Shaping a minibinder against a Coat F domain protein

How does a small protein cover a surface that is both oily and charged? That was the problem posed by a Coat F domain-containing protein from Bacillaceae, whose helices displayed leucines, methionines and aromatic rings among lysines and glutamates, with loops alongside.

The target sequence: MHMDQKMKDLLSEASFYGLMAKRYEYVDPQKHMHFYQKHFQAAMKLEQHYMAMQGSHQSHHMMPREFPMY

The starting minibinder, 91 residues long: SLEEAAKKAIRRSKEFQKEVVKEHPEYKEFFENEGDFEDVIIEVFKKIFDYVKKNPDEFDEDDIEELLELALEMVLRLQLFLLERLLRLSQ

The predicted pose of the binder on its target:
């Protein structure tokens, strides 16, 4: 997969927030929800940017049940 | 060093990627940009270590090691998620 800098930034952000959300899932519910929200937001932006790079103009939002990490 | 840890993780991921491409040749182009993948892994490791530095009481050595192992899986799962979205558009 070819990635511009925006793709790299979003992929690293989404990955990091997902890791922190998993780290706190059964430890700290407030931090879990905080990082889950940031993970979801970064993943939505990642998908939107990736689809734009492929020449797609569809603006479908990612559904939570289709993202297996959350 | 962060770069050496990332290179080790990337070597482990190449073996997994080869198995995936063997079963699914259509995924080959998603794994051809090794430099881009390495850049992402390095940045994720950097973010983990920066966060651990700010929250040292919340992480022991085993916690950090687990995060580094899961980082590879998380990046790969997000890449596969994007691949599935692309394939659905092409079908």
């Amino acid at each position: 997969m070819h990635m511009d800098q925006k793709m790299k930034d979003l992929l690293s952000e989404a990955s990091f927030y997902g890791l922190m959300a998993k780290r706190y899932e059964y430890v700290d519910p407030q931090k879990h929800m905080h990082f889950y929200q940031k993970h979801f937001q970064a993943a939505m932006k990642l998908e939107q940017h990736y689809m734009a790079m492929q020449g797609s103009h569809q603006s479908h939002h990612m559904m939570p049940r289709e993202f297996p990490m959350y | 060093s962060l770069e050496e840890a990332a290179k080790k993780a990337i070597r482990r991921s190449k073996e997994f990627q080869k198995e995936v491409v063997k079963e699914h040749p259509e995924y080959k182009e998603f794994f051809e940009n090794e430099g881009d993948f390495e850049d992402v892994i390095i940045e994720v490791f950097k973010k983990i270590f920066d966060y651990v530095k700010k929250n040292p009481d919340e992480f022991d050595e085993d916690d950090i090691e687990e995060l580094l192992e899961l980082a590879l899986e998380m990046v790969l799962r997000l890449q596969l998620f994007l691949l599935e979205r692309l394939l659905r558009l092409s079908q």

Every structure and outcome here came from a model's prediction, and none from an experiment. Each mutant was built on, and compared with, the best design so far, which we'll call the parent. Replacements were always in the binder.

1. With p.Glu58Asp + p.Met74Thr + p.Val75Tyr included, the binder was predicted to underperform the parent. On binder helix 4, Met74 had lain across target Ser15, Gly18 and Leu19, whereas the short threonine met only target Met69. Tyrosine at 75 lost valine's contact with target Leu11, while aspartate at loop position 58 kept glutamate's interactions. That pointed toward the helix replacements, without separating them.

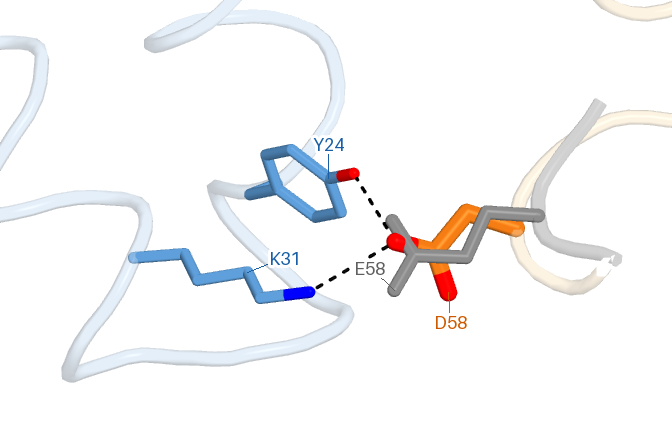
The p.Glu58Asp replacement beside target Tyr24 and Lys31, with the old side chain gray, the new one orange and target residues blue. These views use one predicted model apiece and draw its polar contacts as dashes; the discussion ignores those that don't recur across predictions.

2. For p.Phe30Trp + p.Glu58Arg + p.Leu86Met, the predicted binding outlook was negative. Tryptophan on helix 2 lost the backbone hydrogen bond to target Met1 and the contact with target Tyr50. Methionine on helix 4 traded target Gln54 for Met1. Arginine put a positive charge near target Lys31, where glutamate had made a salt bridge, so repulsion may have contributed.

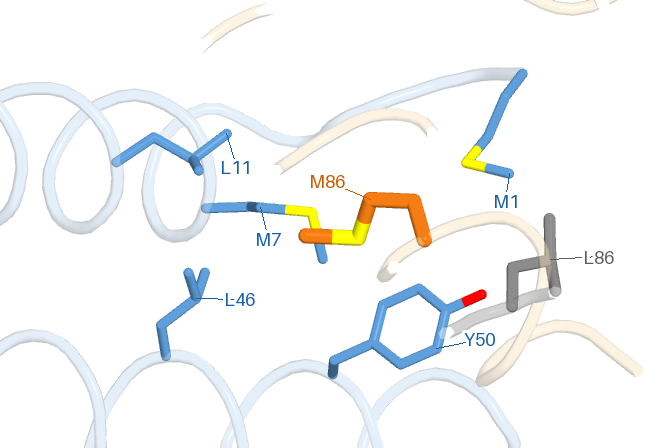
The p.Leu86Met replacement near target Met1, Leu46 and Tyr50, with the old binder laid onto the new pose.

3. Introducing p.Phe31Val + p.Met74Gln + p.Arg85Leu strengthened predicted binding, and this mutant became the parent. Leucine on helix 4 gave up arginine's salt bridge to target Glu47 and settled against target Tyr50, a natural partner for a nonpolar side chain. Glutamine kept methionine's contacts. Valine in the loop made no lasting contact, but binder Phe37 now reached target Met1, Met3 and Leu11. Better hydrophobic packing was a plausible explanation, though no replacement could take sole credit.

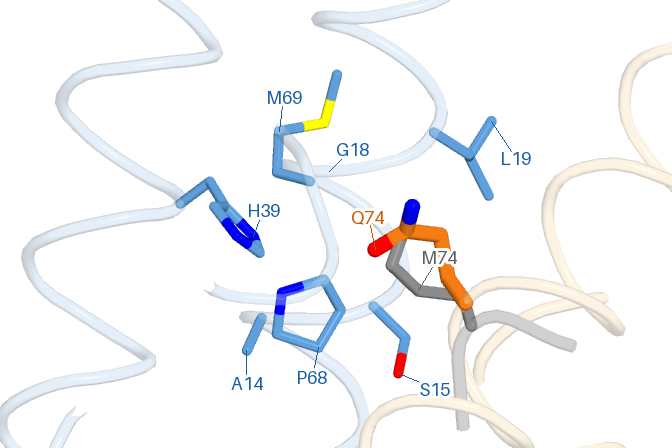
The p.Met74Gln replacement beside target Ser15, Gly18 and Leu19.

4. The story with p.Asp36Arg + p.Leu83Ile + p.Arg88Glu was weaker predicted binding. Asp36, on binder helix 3, had hydrogen-bonded to the backbone of target Met3 and paired with target Lys8. Arginine lost both bonds and brought like charges together, making it the likeliest culprit. However, on helix 4, isoleucine also let go of target Met1, and glutamate lost a faint touch on target Met62.

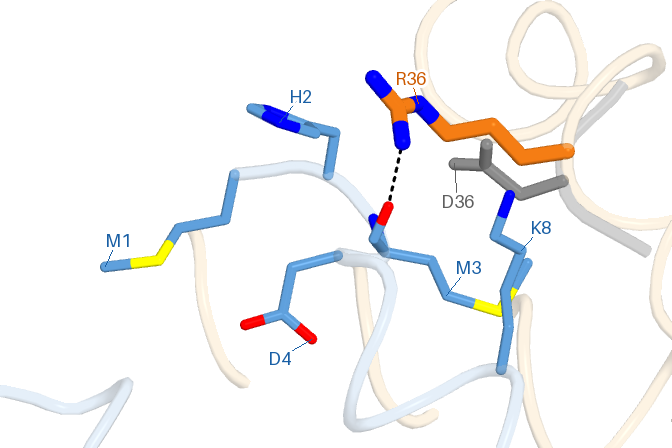
The p.Asp36Arg replacement near target Met3 and Lys8.

5. Following p.Val75Gln, the binder was expected to hold the target less tightly. Valine had only grazed target Ser15, and glutamine found no stable partner. Farther away, binder Phe37 lost target Met1, Met3 and Leu11. Perhaps a compact, nonpolar residue at 75 supported the surrounding packing, which would also fit the earlier tyrosine mutant.

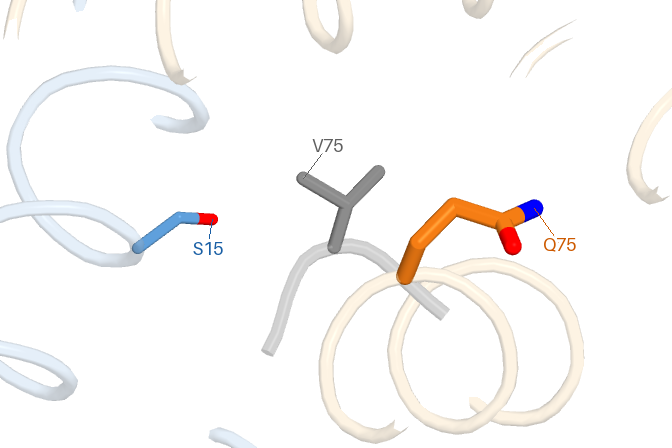
The p.Val75Gln replacement beside target Ser15.

6. The computed verdict on p.Phe81Leu was detrimental. On helix 4, the phenylalanine ring had spanned target Glu47, Met63, Pro64 and Phe67, but leucine retained only Phe67. Since both side chains are hydrophobic, this single replacement suggested that the ring's reach and flat face mattered.

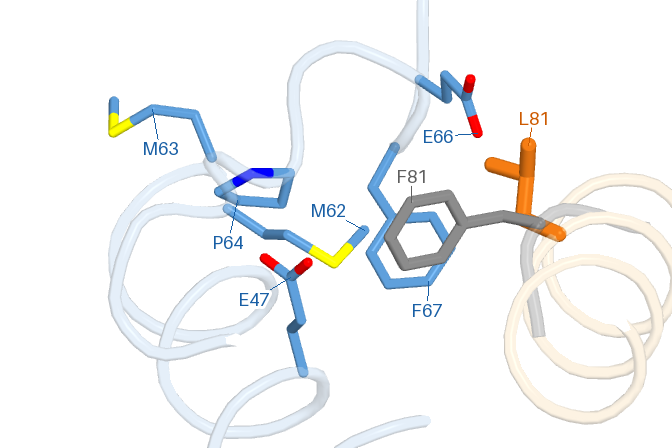
The p.Phe81Leu replacement among target Glu47, Met63, Pro64 and Phe67.

7. Carrying p.Asp39Glu + p.Arg77Leu + p.Phe81Leu, the binder was predicted to fall far short of the parent. Glutamate on helix 3 preserved the salt bridge to target Lys8, and position 77 on helix 4 had no persistent contact before or after. Leucine at 81 merely brushed target Phe67, and binder Gln74 lost target Gly18 and Leu19. The missing ring probably hurt again, but the extra damage could not be assigned.

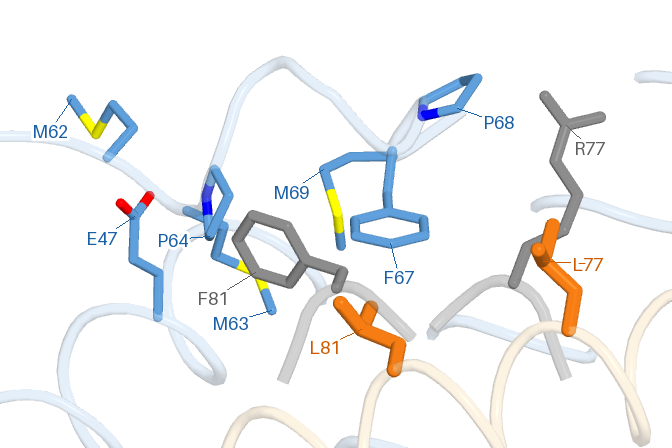
The p.Phe81Leu + p.Arg77Leu replacements near target Glu47, Phe67, Pro68 and Met69.

8. The modelled outlook for p.Phe30Asp + p.Phe59Leu + p.Leu86His was unfavorable. Aspartate still hydrogen-bonded to the backbone of target Met1, leucine in the loop firmed up a marginal contact with target Arg23, and histidine added a hydrogen bond to target Tyr50. Elsewhere, contacts came and went, with binder Leu82 leaving that same tyrosine. These shifts did not clearly explain the decline.

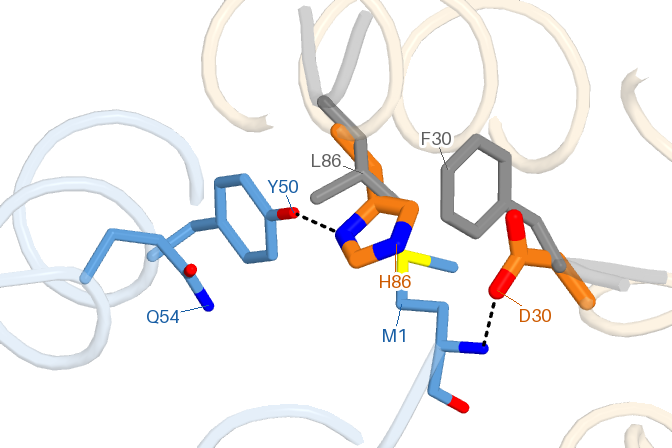
The p.Leu86His + p.Phe30Asp replacements near target Met1, Tyr50 and Gln54.

9. Introducing p.Ile48Phe + p.Glu58Tyr + p.Leu89Ala left predicted binding about as it was, so the parent stayed. Phenylalanine on helix 3 kept target Leu19 and exchanged Phe16 for Met20, one oily neighbor for another. Tyrosine lost the salt bridge to target Lys31 but made a backbone hydrogen bond to target Arg23. Alanine on helix 4 barely reached target Met51, where leucine had rested. These effects may have been small, or may have cancelled.

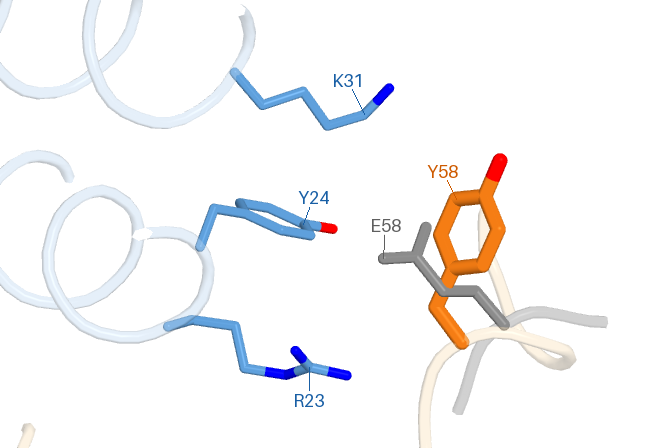
The p.Glu58Tyr replacement beside target Arg23, Tyr24 and Lys31.

10. As for p.Asp36Glu, it was predicted to bind about the same, and it was not kept. Glutamate preserved the hydrogen bond to the backbone of target Met3 and still lay against target Lys8, although without the salt bridge. Apparently either acid suited this spot, and the ion pair itself was dispensable.

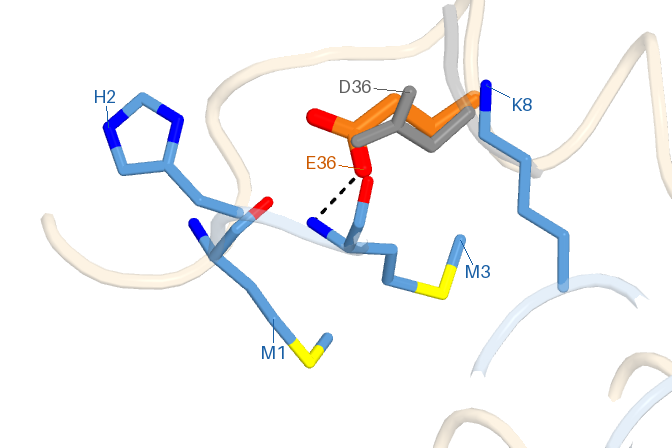
The p.Asp36Glu replacement near target His2, Met3 and Lys8.

11. Following p.Gln74Met, the binder was expected to hold on about as tightly as the parent, which kept its glutamine. Restored methionine covered the same target residues, Ser15, Gly18 and Leu19, and added Met69. Either long, flexible side chain seemed adequate, implying that the third mutant's gain owed more to position 31, position 85 or both.

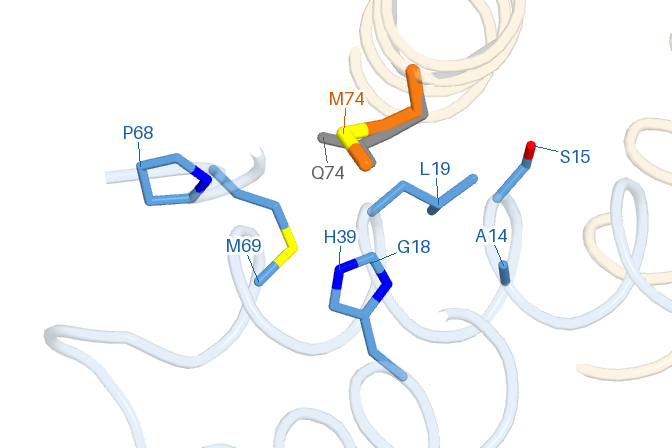
The p.Gln74Met replacement among target Ser15, Gly18, Leu19 and Met69.

12. The computed verdict on p.Lys47Tyr + p.Glu58Lys + p.Phe81Val was strongly detrimental. Tyrosine on helix 3 retained target Ser12 and Phe16 and added Glu13. However, lysine at 58 faced target Lys31 with a like charge, and valine kept only target Phe67 among the ring's former partners. Repulsion and lost packing plausibly added up.

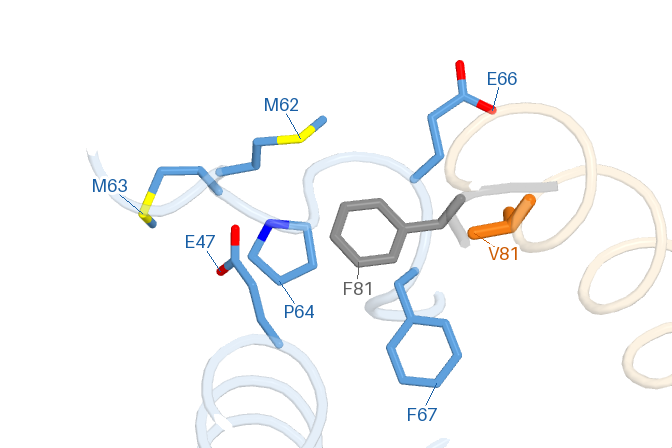
The p.Phe81Val replacement among target Glu47, Met63, Pro64 and Phe67.

13. With p.Phe81Tyr included, the binder was predicted to track the parent closely, and the parent stood. Tyrosine hydrogen-bonded to target Glu47 and lay against target Glu66, Phe67 and Pro68. Set beside leucine and valine, it supported a preference for an aromatic ring, while the added hydroxyl brought no evident advantage.

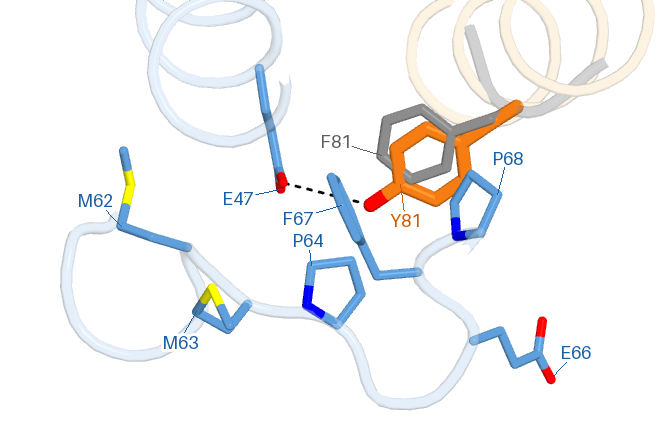
The p.Phe81Tyr replacement near target Glu47, Glu66, Phe67 and Pro68.

14. For p.Glu58Met, the predicted binding outlook was neutral, and the replacement was not retained. Methionine only skimmed target Tyr24 and Lys31, giving up a hydrogen bond and a salt bridge. Such bonds often earn little because water competes for them. So, if position 58 harmed the arginine and lysine mutants, the added positive charge was a likelier cause than the missing acid.

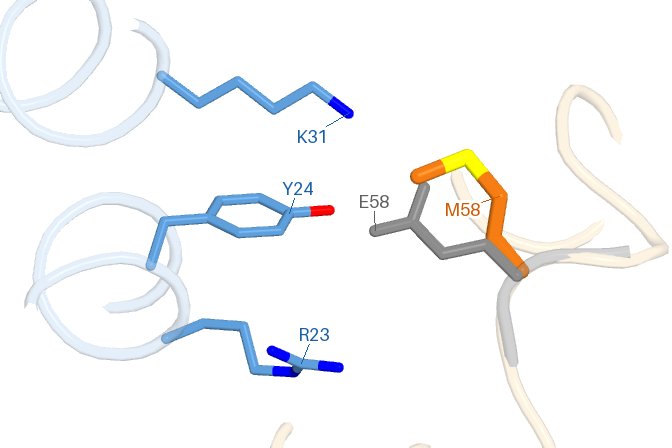
The p.Glu58Met replacement beside target Arg23, Tyr24 and Lys31.

15. Introducing p.Phe59Ile left modelled binding essentially unchanged, and the parent remained. Phenylalanine had made only glancing contact with target Arg23 and Tyr24, and isoleucine did likewise, also brushing target Met20. Unlike the ring at 81, this lightly engaged ring appeared expendable.

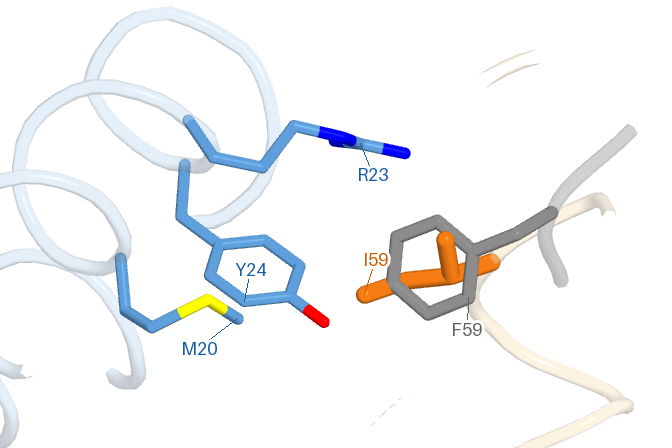
The p.Phe59Ile replacement near target Met20, Arg23 and Tyr24.

16. The upshot of p.Glu29Lys + p.Glu58Asp + p.Phe59Tyr was poorer predicted binding. Position 29 on helix 2 had no regular target partner either way. The shorter aspartate lost target Tyr24 and Lys31, while the new tyrosine gained a hydrogen bond to target Tyr24 and binder Tyr51 lost its own. Similar losses had been tolerated with methionine at 58, so the contacts left the cause unclear.

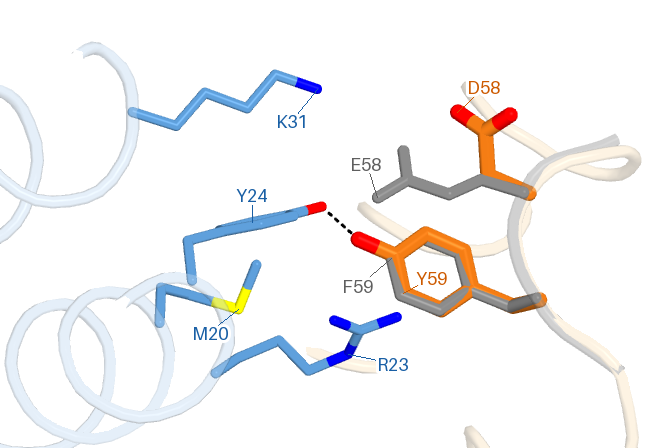
The p.Glu58Asp + p.Phe59Tyr replacements near target Arg23, Tyr24 and Lys31.

17. Following p.Leu86Gly, the binder was predicted to bind more tightly, and this mutant became the parent. Leucine had rested on target Tyr50, which glycine scarcely touched. Meanwhile, binder Val31 and Asn33 gained backbone-to-backbone hydrogen bonds with target Met1, as binder Phe37 and Leu82 released it, and binder Glu32 reached target Met3. Glycine usually destabilizes a helix, but removing bulk may have let the target's N terminus settle against the binder's loop. That reading fitted the poorer mutants carrying methionine or histidine here, though both had other replacements.

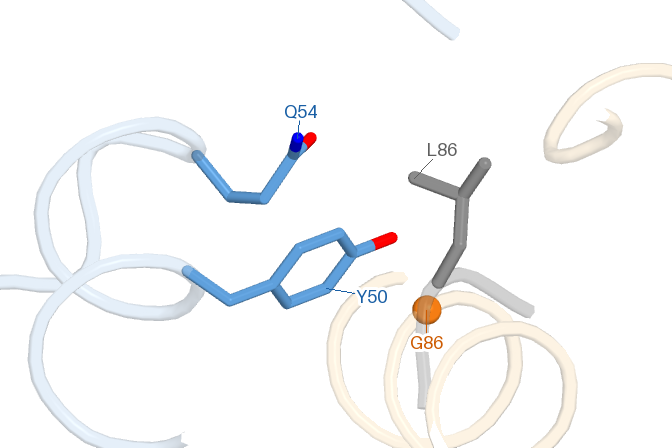
The p.Leu86Gly replacement beside target Tyr50 and Gln54.

The best design overall carried p.Phe31Val + p.Met74Gln + p.Arg85Leu + p.Leu86Gly. It was predicted to bind better than the starting design, and its interface was modelled with confidence.

Its sequence: SLEEAAKKAIRRSKEFQKEVVKEHPEYKEFVENEGDFEDVIIEVFKKIFDYVKKNPDEFDEDDIEELLELALEQVLRLQLFLLELGLRLSQ

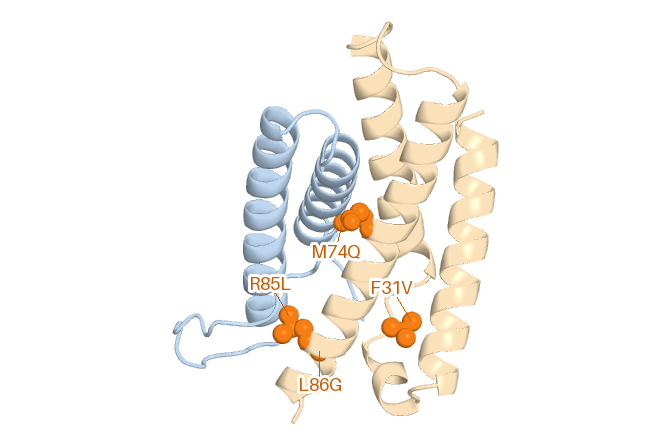
The whole final complex, with the target pale blue, the binder pale orange and the side chains that differ from the start as orange spheres.

So what did this target want? The predictions favored a largely hydrophobic face built from two binder helices. On helix 3, Val40, Ile48 and Tyr51 covered target Leu11, Phe16, Leu19 and Met20. On helix 4, Leu78, Leu82, Leu85 and Leu89 extended that cover from target Leu11 to Tyr50 and Met51, although several of these positions were never varied. Around this face, the models favored an aromatic ring at binder position 81, a long glutamine or methionine at 74, a compact valine at 75, and acids at 36 and 39 beside target Lys8. They also favored glycine at 86, accompanied by backbone pairing between the binder's loop and target Met1.

Binder positions 58 and 59 were more forgiving, accepting methionine and isoleucine respectively. The predictions argued against a smaller aliphatic residue at 81 and against glutamine at 75. More tentatively, since the evidence came from combined replacements, they argued against a positive charge at 36 or 58, facing the target's lysines.